# Nanobody designs against a DUF2281 domain-containing protein

Target, a DUF2281 domain-containing protein from Bacteroidota: MKGIIRYIKNDICAIELQNTFFVIFEDFLGISDVDDIVSGNLESLGETNIRNESKNMDLVGFLDDIYLNEDEAKEKLKS

Starting nanobody, numbered sequentially rather than by an antibody scheme: QVQLQESGGGLVQAGGSLRLSCAASGNGFSNMIMGWYRQAPGKEREFVAAILYDGRPIYADSVKGRFTISRDNAKNTVYLQMNSLKPEDTAVYYCASLRYKYWGQGTQVTVSS

Folding the sequences together gives this model.
Amino acid sequence: MKGIIRYIKNDICAIELQNTFFVIFEDFLGISDVDDIVSGNLESLGETNIRNESKNMDLVGFLDDIYLNEDEAKEKLKS
Amino acid sequence: QVQLQESGGGLVQAGGSLRLSCAASGNGFSNMIMGWYRQAPGKEREFVAAILYDGRPIYADSVKGRFTISRDNAKNTVYLQMNSLKPEDTAVYYCASLRYKYWGQGTQVTVSS
Repeated sequence: MKGIIRYIKNDICAIELQNTFFVIFEDFLGISDVDDIVSGNLESLGETNIRNESKNMDLVGFLDDIYLNEDEAKEKLKS
Repeated sequence: QVQLQESGGGLVQAGGSLRLSCAASGNGFSNMIMGWYRQAPGKEREFVAAILYDGRPIYADSVKGRFTISRDNAKNTVYLQMNSLKPEDTAVYYCASLRYKYWGQGTQVTVSS
């Protein structure tokens, strides 16, 4: 499954998936940028490893939320 | 709470090697994702390497093949072996517990030509 990072605040990424839902992923490495393409398991909450395809690098982080719309994802980043 | 202390920094000529150590005190080291970051004068802090609690490493492209991160859970210590050093590796190197955002005080590495 692939996604595009649309928003970042404090290394917390809002990722738009191909199914148009958003997920919230905390990037523990702090290396991701907006518009980066990521791949992996983006539908199971908790600690997970994903790939940052744009950086050619594995990420480790935490999926905090799934099945969000864009407004919900943006609101999650404001907290 | 975890306290982190770096050591092993210093002055080295280009092409040389250094080994940094990071001693952690406190509980739960074996369940922590540990990493090294560096900051050169006038630049933002950048990611160097991380090691997962199972020993799997992650490297920035700029250090792949030259640096090796490792951990010794029995000694609560993370290492960064730095080989083939270049002047652009000159920075203060920081040890970190990534998820909990604990940082060490930093150790200076200076690579002269």

All structures and effects described here were computed, not measured experimentally.

## Tyr53Phe and Tyr59Leu

Together, Tyr53Phe and Tyr59Leu were predicted to impair binding relative to the starting nanobody, which remained the template. In CDR2, Tyr53 had packed against and hydrogen-bonded to target Glu47, while Tyr59 only grazed target Met57. Phenylalanine lacks the hydroxyl for that bond, but the complex could not be modelled reliably and the cause remained uncertain.

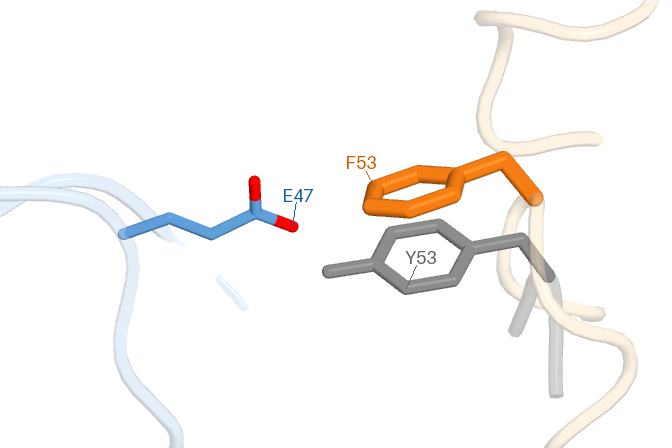
Tyr53Phe beside target Glu47, with the old side chain in gray, the new one in orange and target residues in blue. Only one of the repeated predictions is pictured each time, with dashes for its possible hydrogen bonds; the discussion ignores those that don't recur across predictions.

## Arg56Lys and Arg99Pro

Predicted binding was improved by Arg56Lys with Arg99Pro, and this design became the template. In CDR2, Arg56 had hardly reached target Asn49, whereas Lys56 formed a salt bridge with target Asp58. In CDR3, Pro99 lay against target Phe28, as arginine had. Binder Lys64 gained a hydrogen bond to the backbone of target Asn56, although binder Leu98 loosened from target Phe28 and Leu29. The new polar contacts may have helped, but neither change was tested alone.

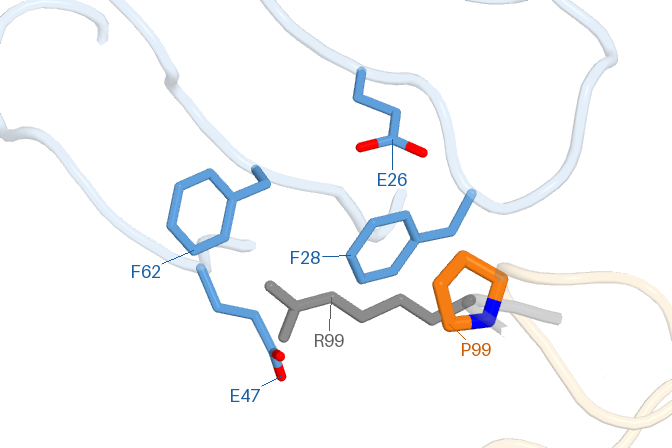
Arg99Pro with target Glu26, Phe28, Glu47 and Phe62.

## Ile58Val

Ile58Val was predicted to impair binding severely and was discarded. In CDR2, Ile58 had rested on target Leu29; valine met target Asp58 instead, and the hydrogen bond from binder Lys64 disappeared. Shortening the side chain by one carbon apparently cost an important hydrophobic contact.

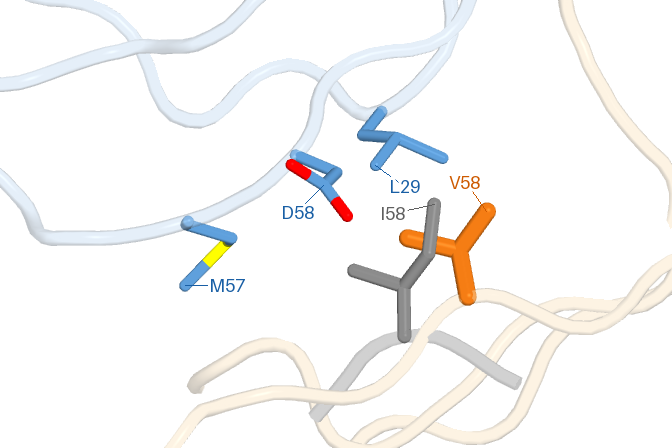
Ile58Val with target Leu29, Met57 and Asp58.

## Leu98Asp

With Leu98Asp in CDR3, predicted binding fell sharply, so the template stood. Leucine had only brushed target Phe28 and Leu29, whereas aspartate packed against Phe28. Binder Lys101 exchanged its salt bridge with target Asp11 for a hydrogen bond to the Phe28 backbone, and the Lys64 bond was lost. A carboxylate probably suited this hydrophobic patch poorly and may have drawn Lys101 from its partner.

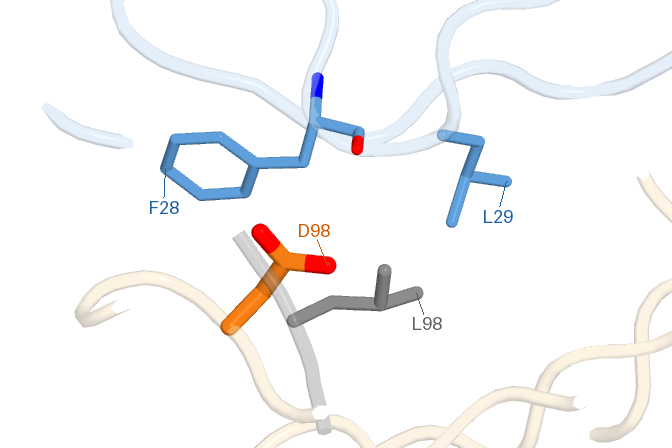
Leu98Asp beside target Phe28 and Leu29.

## Leu52Asp and Tyr59Lys

Leu52Asp combined with Tyr59Lys reduced predicted binding, and neither was kept. Leu52 in CDR2 had covered target Val60, but the shorter, charged aspartate found no stable partner. Lys59 remained as marginal to target Met57 as tyrosine had been, making the lost Val60 contact the likelier explanation.

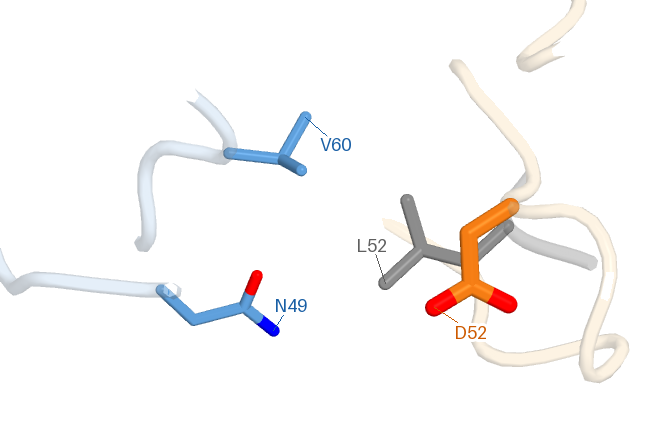
Leu52Asp near target Asn49 and Val60.

## Ile58Leu and Tyr59Phe

The pair Ile58Leu and Tyr59Phe was predicted to impair binding and was not adopted. Leucine packed on target Val60 instead of Leu29, and binder Lys64 lost its hydrogen bond. Phe59 still only skimmed target Met57. Since leucine and isoleucine are isomers, the shift suggested that branching mattered at position 58 as well as size.

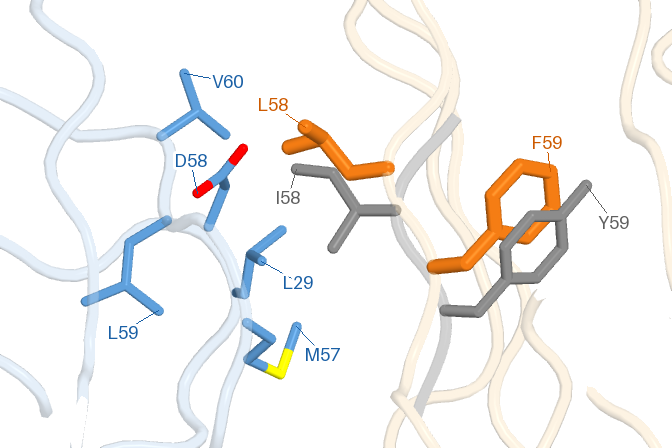
Ile58Leu and Tyr59Phe with target Leu29, Met57, Asp58, Leu59 and Val60.

## Ile58Lys

Predicted binding was greatly reduced by Ile58Lys, and the template was retained. The change put a flexible, charged side chain where isoleucine had met target Leu29. Burying that charge would probably be costly, although no reliable model of the complex was obtained to show the new contacts.

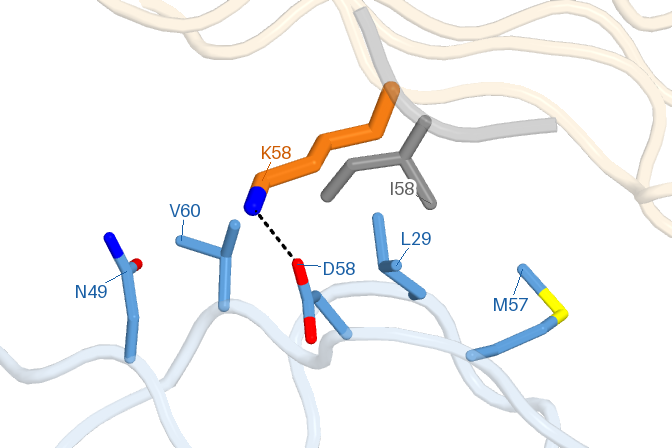
Ile58Lys with target Leu29, Asn49, Met57, Asp58 and Val60.

## Leu52Arg and Tyr53Phe

Leu52Arg with Tyr53Phe caused a large drop in predicted binding and was set aside. Arg52 hydrogen-bonded to target Asn49 but gave up leucine's packing on target Val60. Phe53 lost tyrosine's hydrogen bond to target Glu47 and scarcely touched that residue. The new bond apparently could not offset these losses, whose separate costs were unknown.

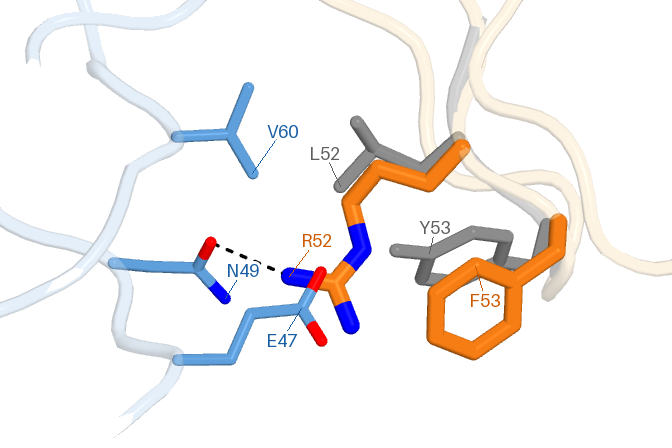
Leu52Arg and Tyr53Phe with target Glu47, Asn49 and Val60.

## Asn31Leu and Leu52Gln

Asn31Leu and Leu52Gln together were predicted to improve binding, and both entered the template. Position 31 in CDR1 had no persistent target contact before or after. Gln52 preserved leucine's packing against target Val60, presumably through its methylene groups. The contacts did not explain the gain or show which change produced it.

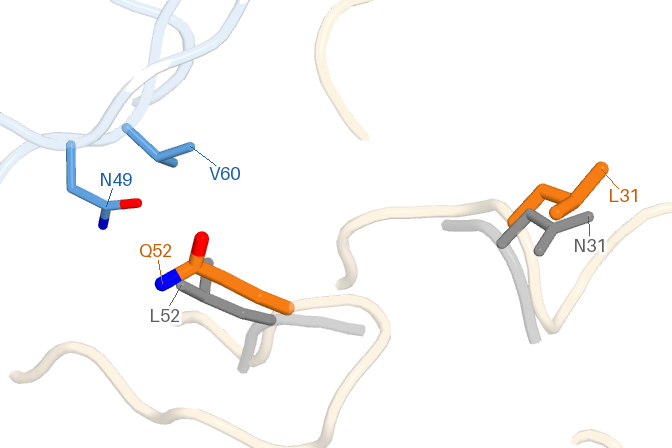
Leu52Gln and Asn31Leu, shown with target Asn49 and Val60.

## Tyr53Lys

Tyr53Lys improved predicted binding and was carried forward. Tyrosine's hydrogen bond to target Glu47 became a salt bridge, and neighbouring binder Gln52 gained a hydrogen bond to target Asn49. A flexible, positive side chain probably complemented the acidic residue on this target strand better than a neutral hydroxyl did.

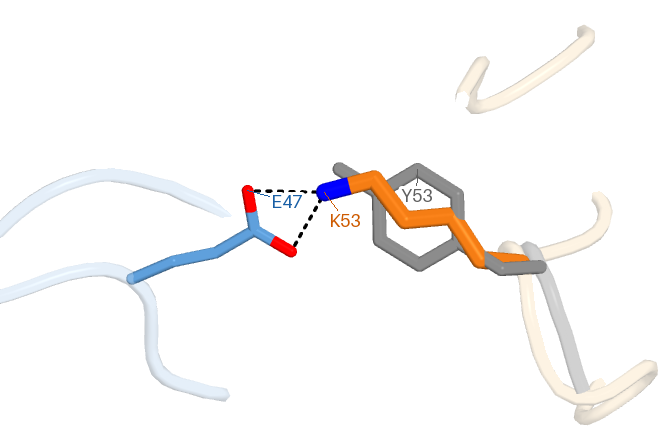
Tyr53Lys beside target Glu47.

## Ile58Tyr and Tyr59Ser

Predicted binding was much reduced by Ile58Tyr with Tyr59Ser, which were both rejected. In the current template, Ile58 nestled among target Leu29, Asp58, Leu59 and Val60. Tyrosine added a hydrogen bond to target Asn49 but lost Leu59, and framework Asp61 of the binder no longer bonded to or packed on target Asn56. Ser59, like its predecessor, hardly met target Met57. The bulky ring may have displaced the surrounding interface.

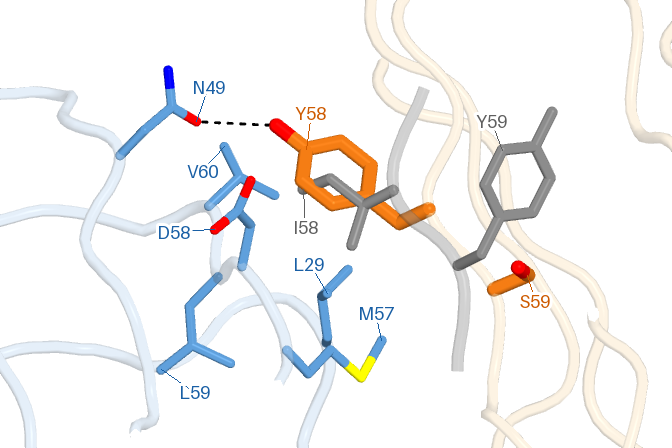
Ile58Tyr and Tyr59Ser with target Leu29, Asn49, Met57, Asp58, Leu59 and Val60.

## Ile33Gln and Tyr59Phe

Ile33Gln plus Tyr59Phe was predicted to impair binding strongly, leaving the template in place. Ile33 in CDR1 had spanned target Phe28 and Val60; glutamine left both and hydrogen-bonded to target Glu47. Binder Asp61 also stopped packing on target Asn56, while position 59 remained peripheral. The polar bond was probably a poor substitute for hydrophobic packing.

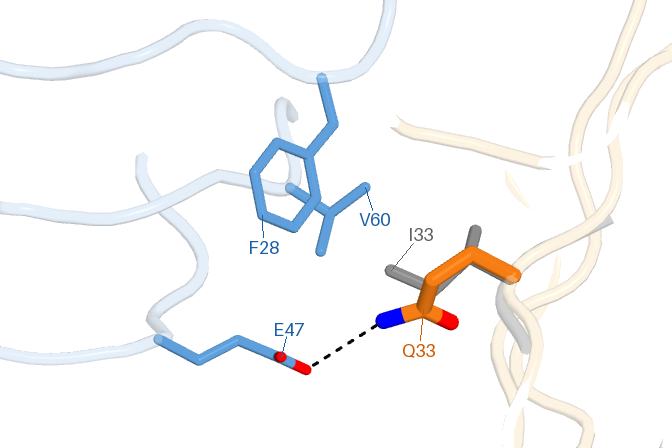
Ile33Gln with target Phe28, Glu47 and Val60.

## Lys53Met and Leu98Val

The design carrying Lys53Met and Leu98Val had reduced predicted binding and was dropped. Methionine resembles lysine in length but is uncharged, and the salt bridge to target Glu47 gave way to a faint contact. Val98 touched target Phe28 and Leu29 as lightly as leucine had, so the missing charge was the more plausible cause.

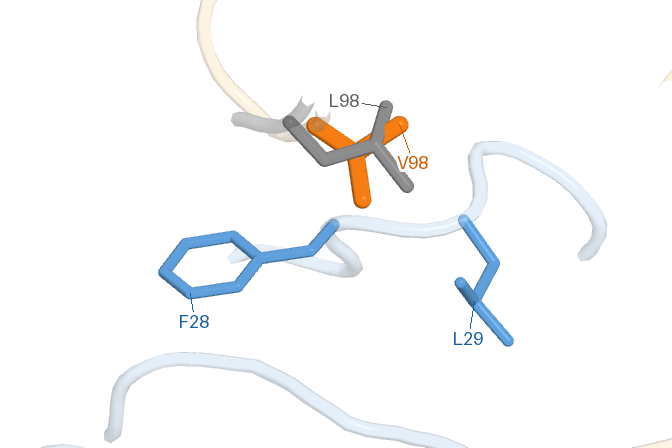
Leu98Val beside target Phe28 and Leu29.

## Ile58Tyr and Pro99Ile

Combining Ile58Tyr with Pro99Ile lowered predicted binding substantially, and the template was kept. These changes altered both the isoleucine seated between target Leu29 and Val60 and the proline resting on target Phe28. The modelled complex was too uncertain to assign new contacts. Tyr58 had already featured in a strongly impaired design, but a cost from replacing proline could not be excluded.

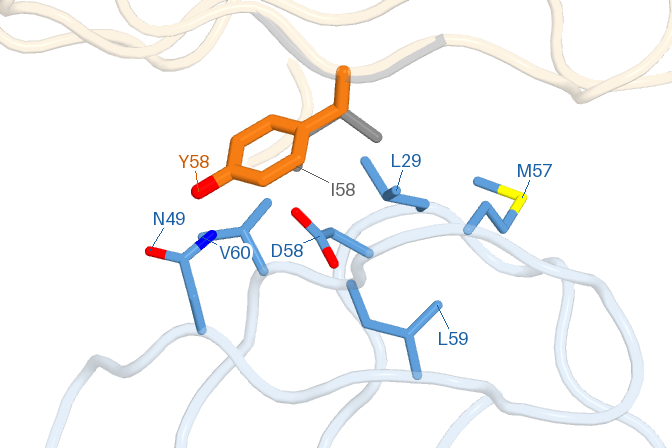
Ile58Tyr laid onto the template's pose, with target Leu29, Asn49, Met57, Asp58, Leu59 and Val60.

## Ile58Leu and Lys101Phe

Ile58Leu paired with Lys101Phe was predicted to impair binding and was not retained. Leucine held on to target Asp58 and Val60 but lost Leu29 and Leu59. In CDR3, Phe101 replaced the salt bridge to target Asp11 with glancing contacts to Asp11, Phe28, Leu29 and Gly30. Either loss could have outweighed a new hydrogen bond from binder Lys56 to target Asn49.

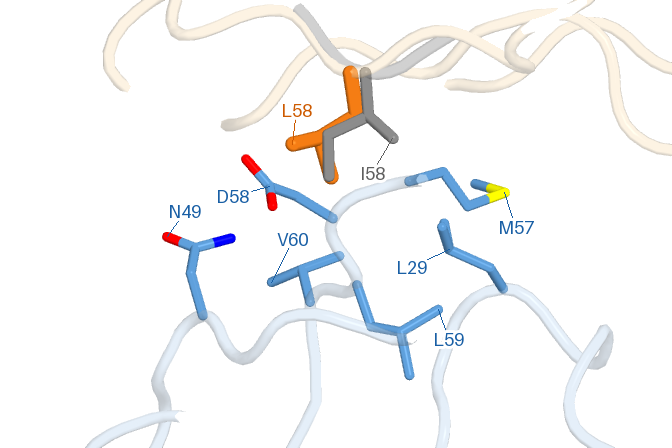
Ile58Leu with target Leu29, Asn49, Met57, Asp58, Leu59 and Val60.

## Tyr59Arg and Leu98Asn

Predicted binding declined steeply with Tyr59Arg and Leu98Asn, so neither was adopted. Arg59 stayed at the fringe of target Met57, while Asn98 packed on target Phe28, which leucine had only brushed. As with aspartate, a polar group may have been unfavourable beside this aromatic ring, though the contacts did not account for so large an effect.

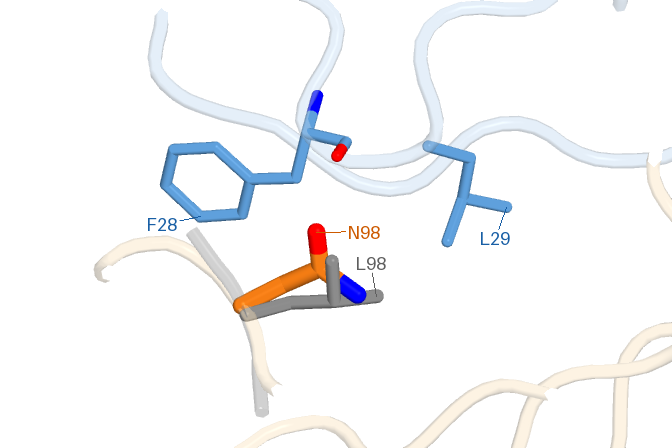
Leu98Asn beside target Phe28 and Leu29.

## Ile33Thr and Ile58Asn

Ile33Thr together with Ile58Asn was predicted to impair binding markedly, and the template stood. Thr33 kept target Phe28 and hydrogen-bonded to target Glu47 but lost Val60, while Asn58 retained only Val60. Binder Tyr37 gained a hydrogen bond to the Phe28 backbone, and binder Leu98 packed on that residue. However, binder Phe47 left target Ile31, and both the Lys53 salt bridge and the Asp61 hydrogen bond broke. Smaller, polar residues in the hydrophobic centre apparently rearranged the wider interface.

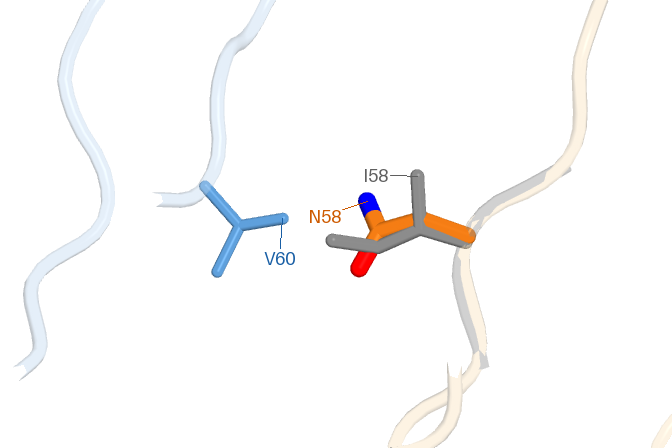
Ile58Asn beside target Val60, with the old binder laid onto the new pose.

## Gln52Tyr

Gln52Tyr greatly reduced predicted binding and was discarded. Tyrosine reproduced glutamine's hydrogen bond to target Asn49 and its packing on target Val60, and it also packed against Asn49. The contacts therefore offered no explanation, although a rigid ring may have been harder to accommodate.

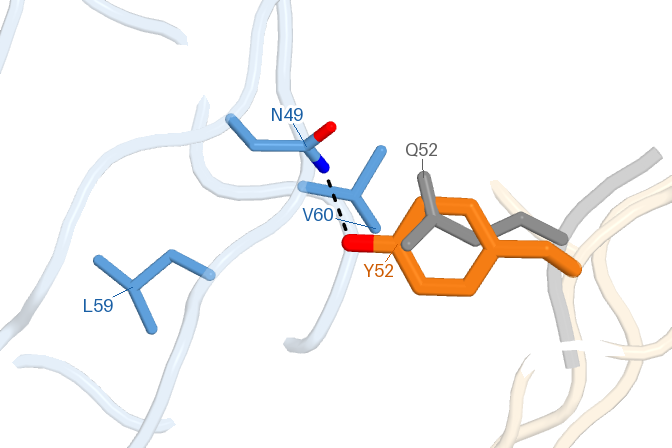
Gln52Tyr with target Asn49, Leu59 and Val60.

## Final design

The best design carried Asn31Leu, Leu52Gln, Tyr53Lys, Arg56Lys and Arg99Pro. Its interface was modelled with confidence, and predicted binding was greatly improved over the start.

Final sequence: QVQLQESGGGLVQAGGSLRLSCAASGNGFSLMIMGWYRQAPGKEREFVAAIQKDGKPIYADSVKGRFTISRDNAKNTVYLQMNSLKPEDTAVYYCASLPYKYWGQGTQVTVSS

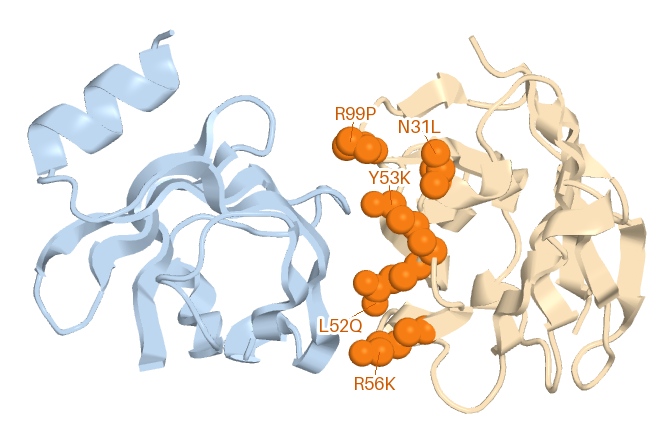
The final complex, with the target in pale blue, the binder in pale orange and the side chains that differ from the start as orange spheres.

## What the predictions favoured

The predictions favoured close hydrophobic packing on target Phe28, Leu29 and Val60. Binder Ile33 and Ile58 carried this centre, with Pro99 on Phe28. Every design replacing either isoleucine fared worse, and even valine was a poor substitute at position 58. Binder framework residues Phe47, on target Leu29, Ile31 and Met57, and Tyr37, bonded to the Leu29 backbone, also contributed contacts but were never varied.

Around this centre, the preferred design placed positive side chains opposite target acids: Lys53 with Glu47, the only gain isolated by a single change, and Lys101 with Asp11. Binder Gln52 combined packing on target Val60 with a hydrogen bond to target Asn49, and binder Asp61 bonded to target Asn56. Lys56 was retained, but its salt bridge was not among the final contacts.

The predictions argued against polar residues at binder positions 33, 58 and 98, aromatic bulk at 52 and 58, and removal of the lysine charges at 53 and 101, although several of these changes were tested only in pairs. Position 59 was never changed alone and offered no evident gain. New hydrogen bonds did not rescue designs that gave up hydrophobic packing at the centre.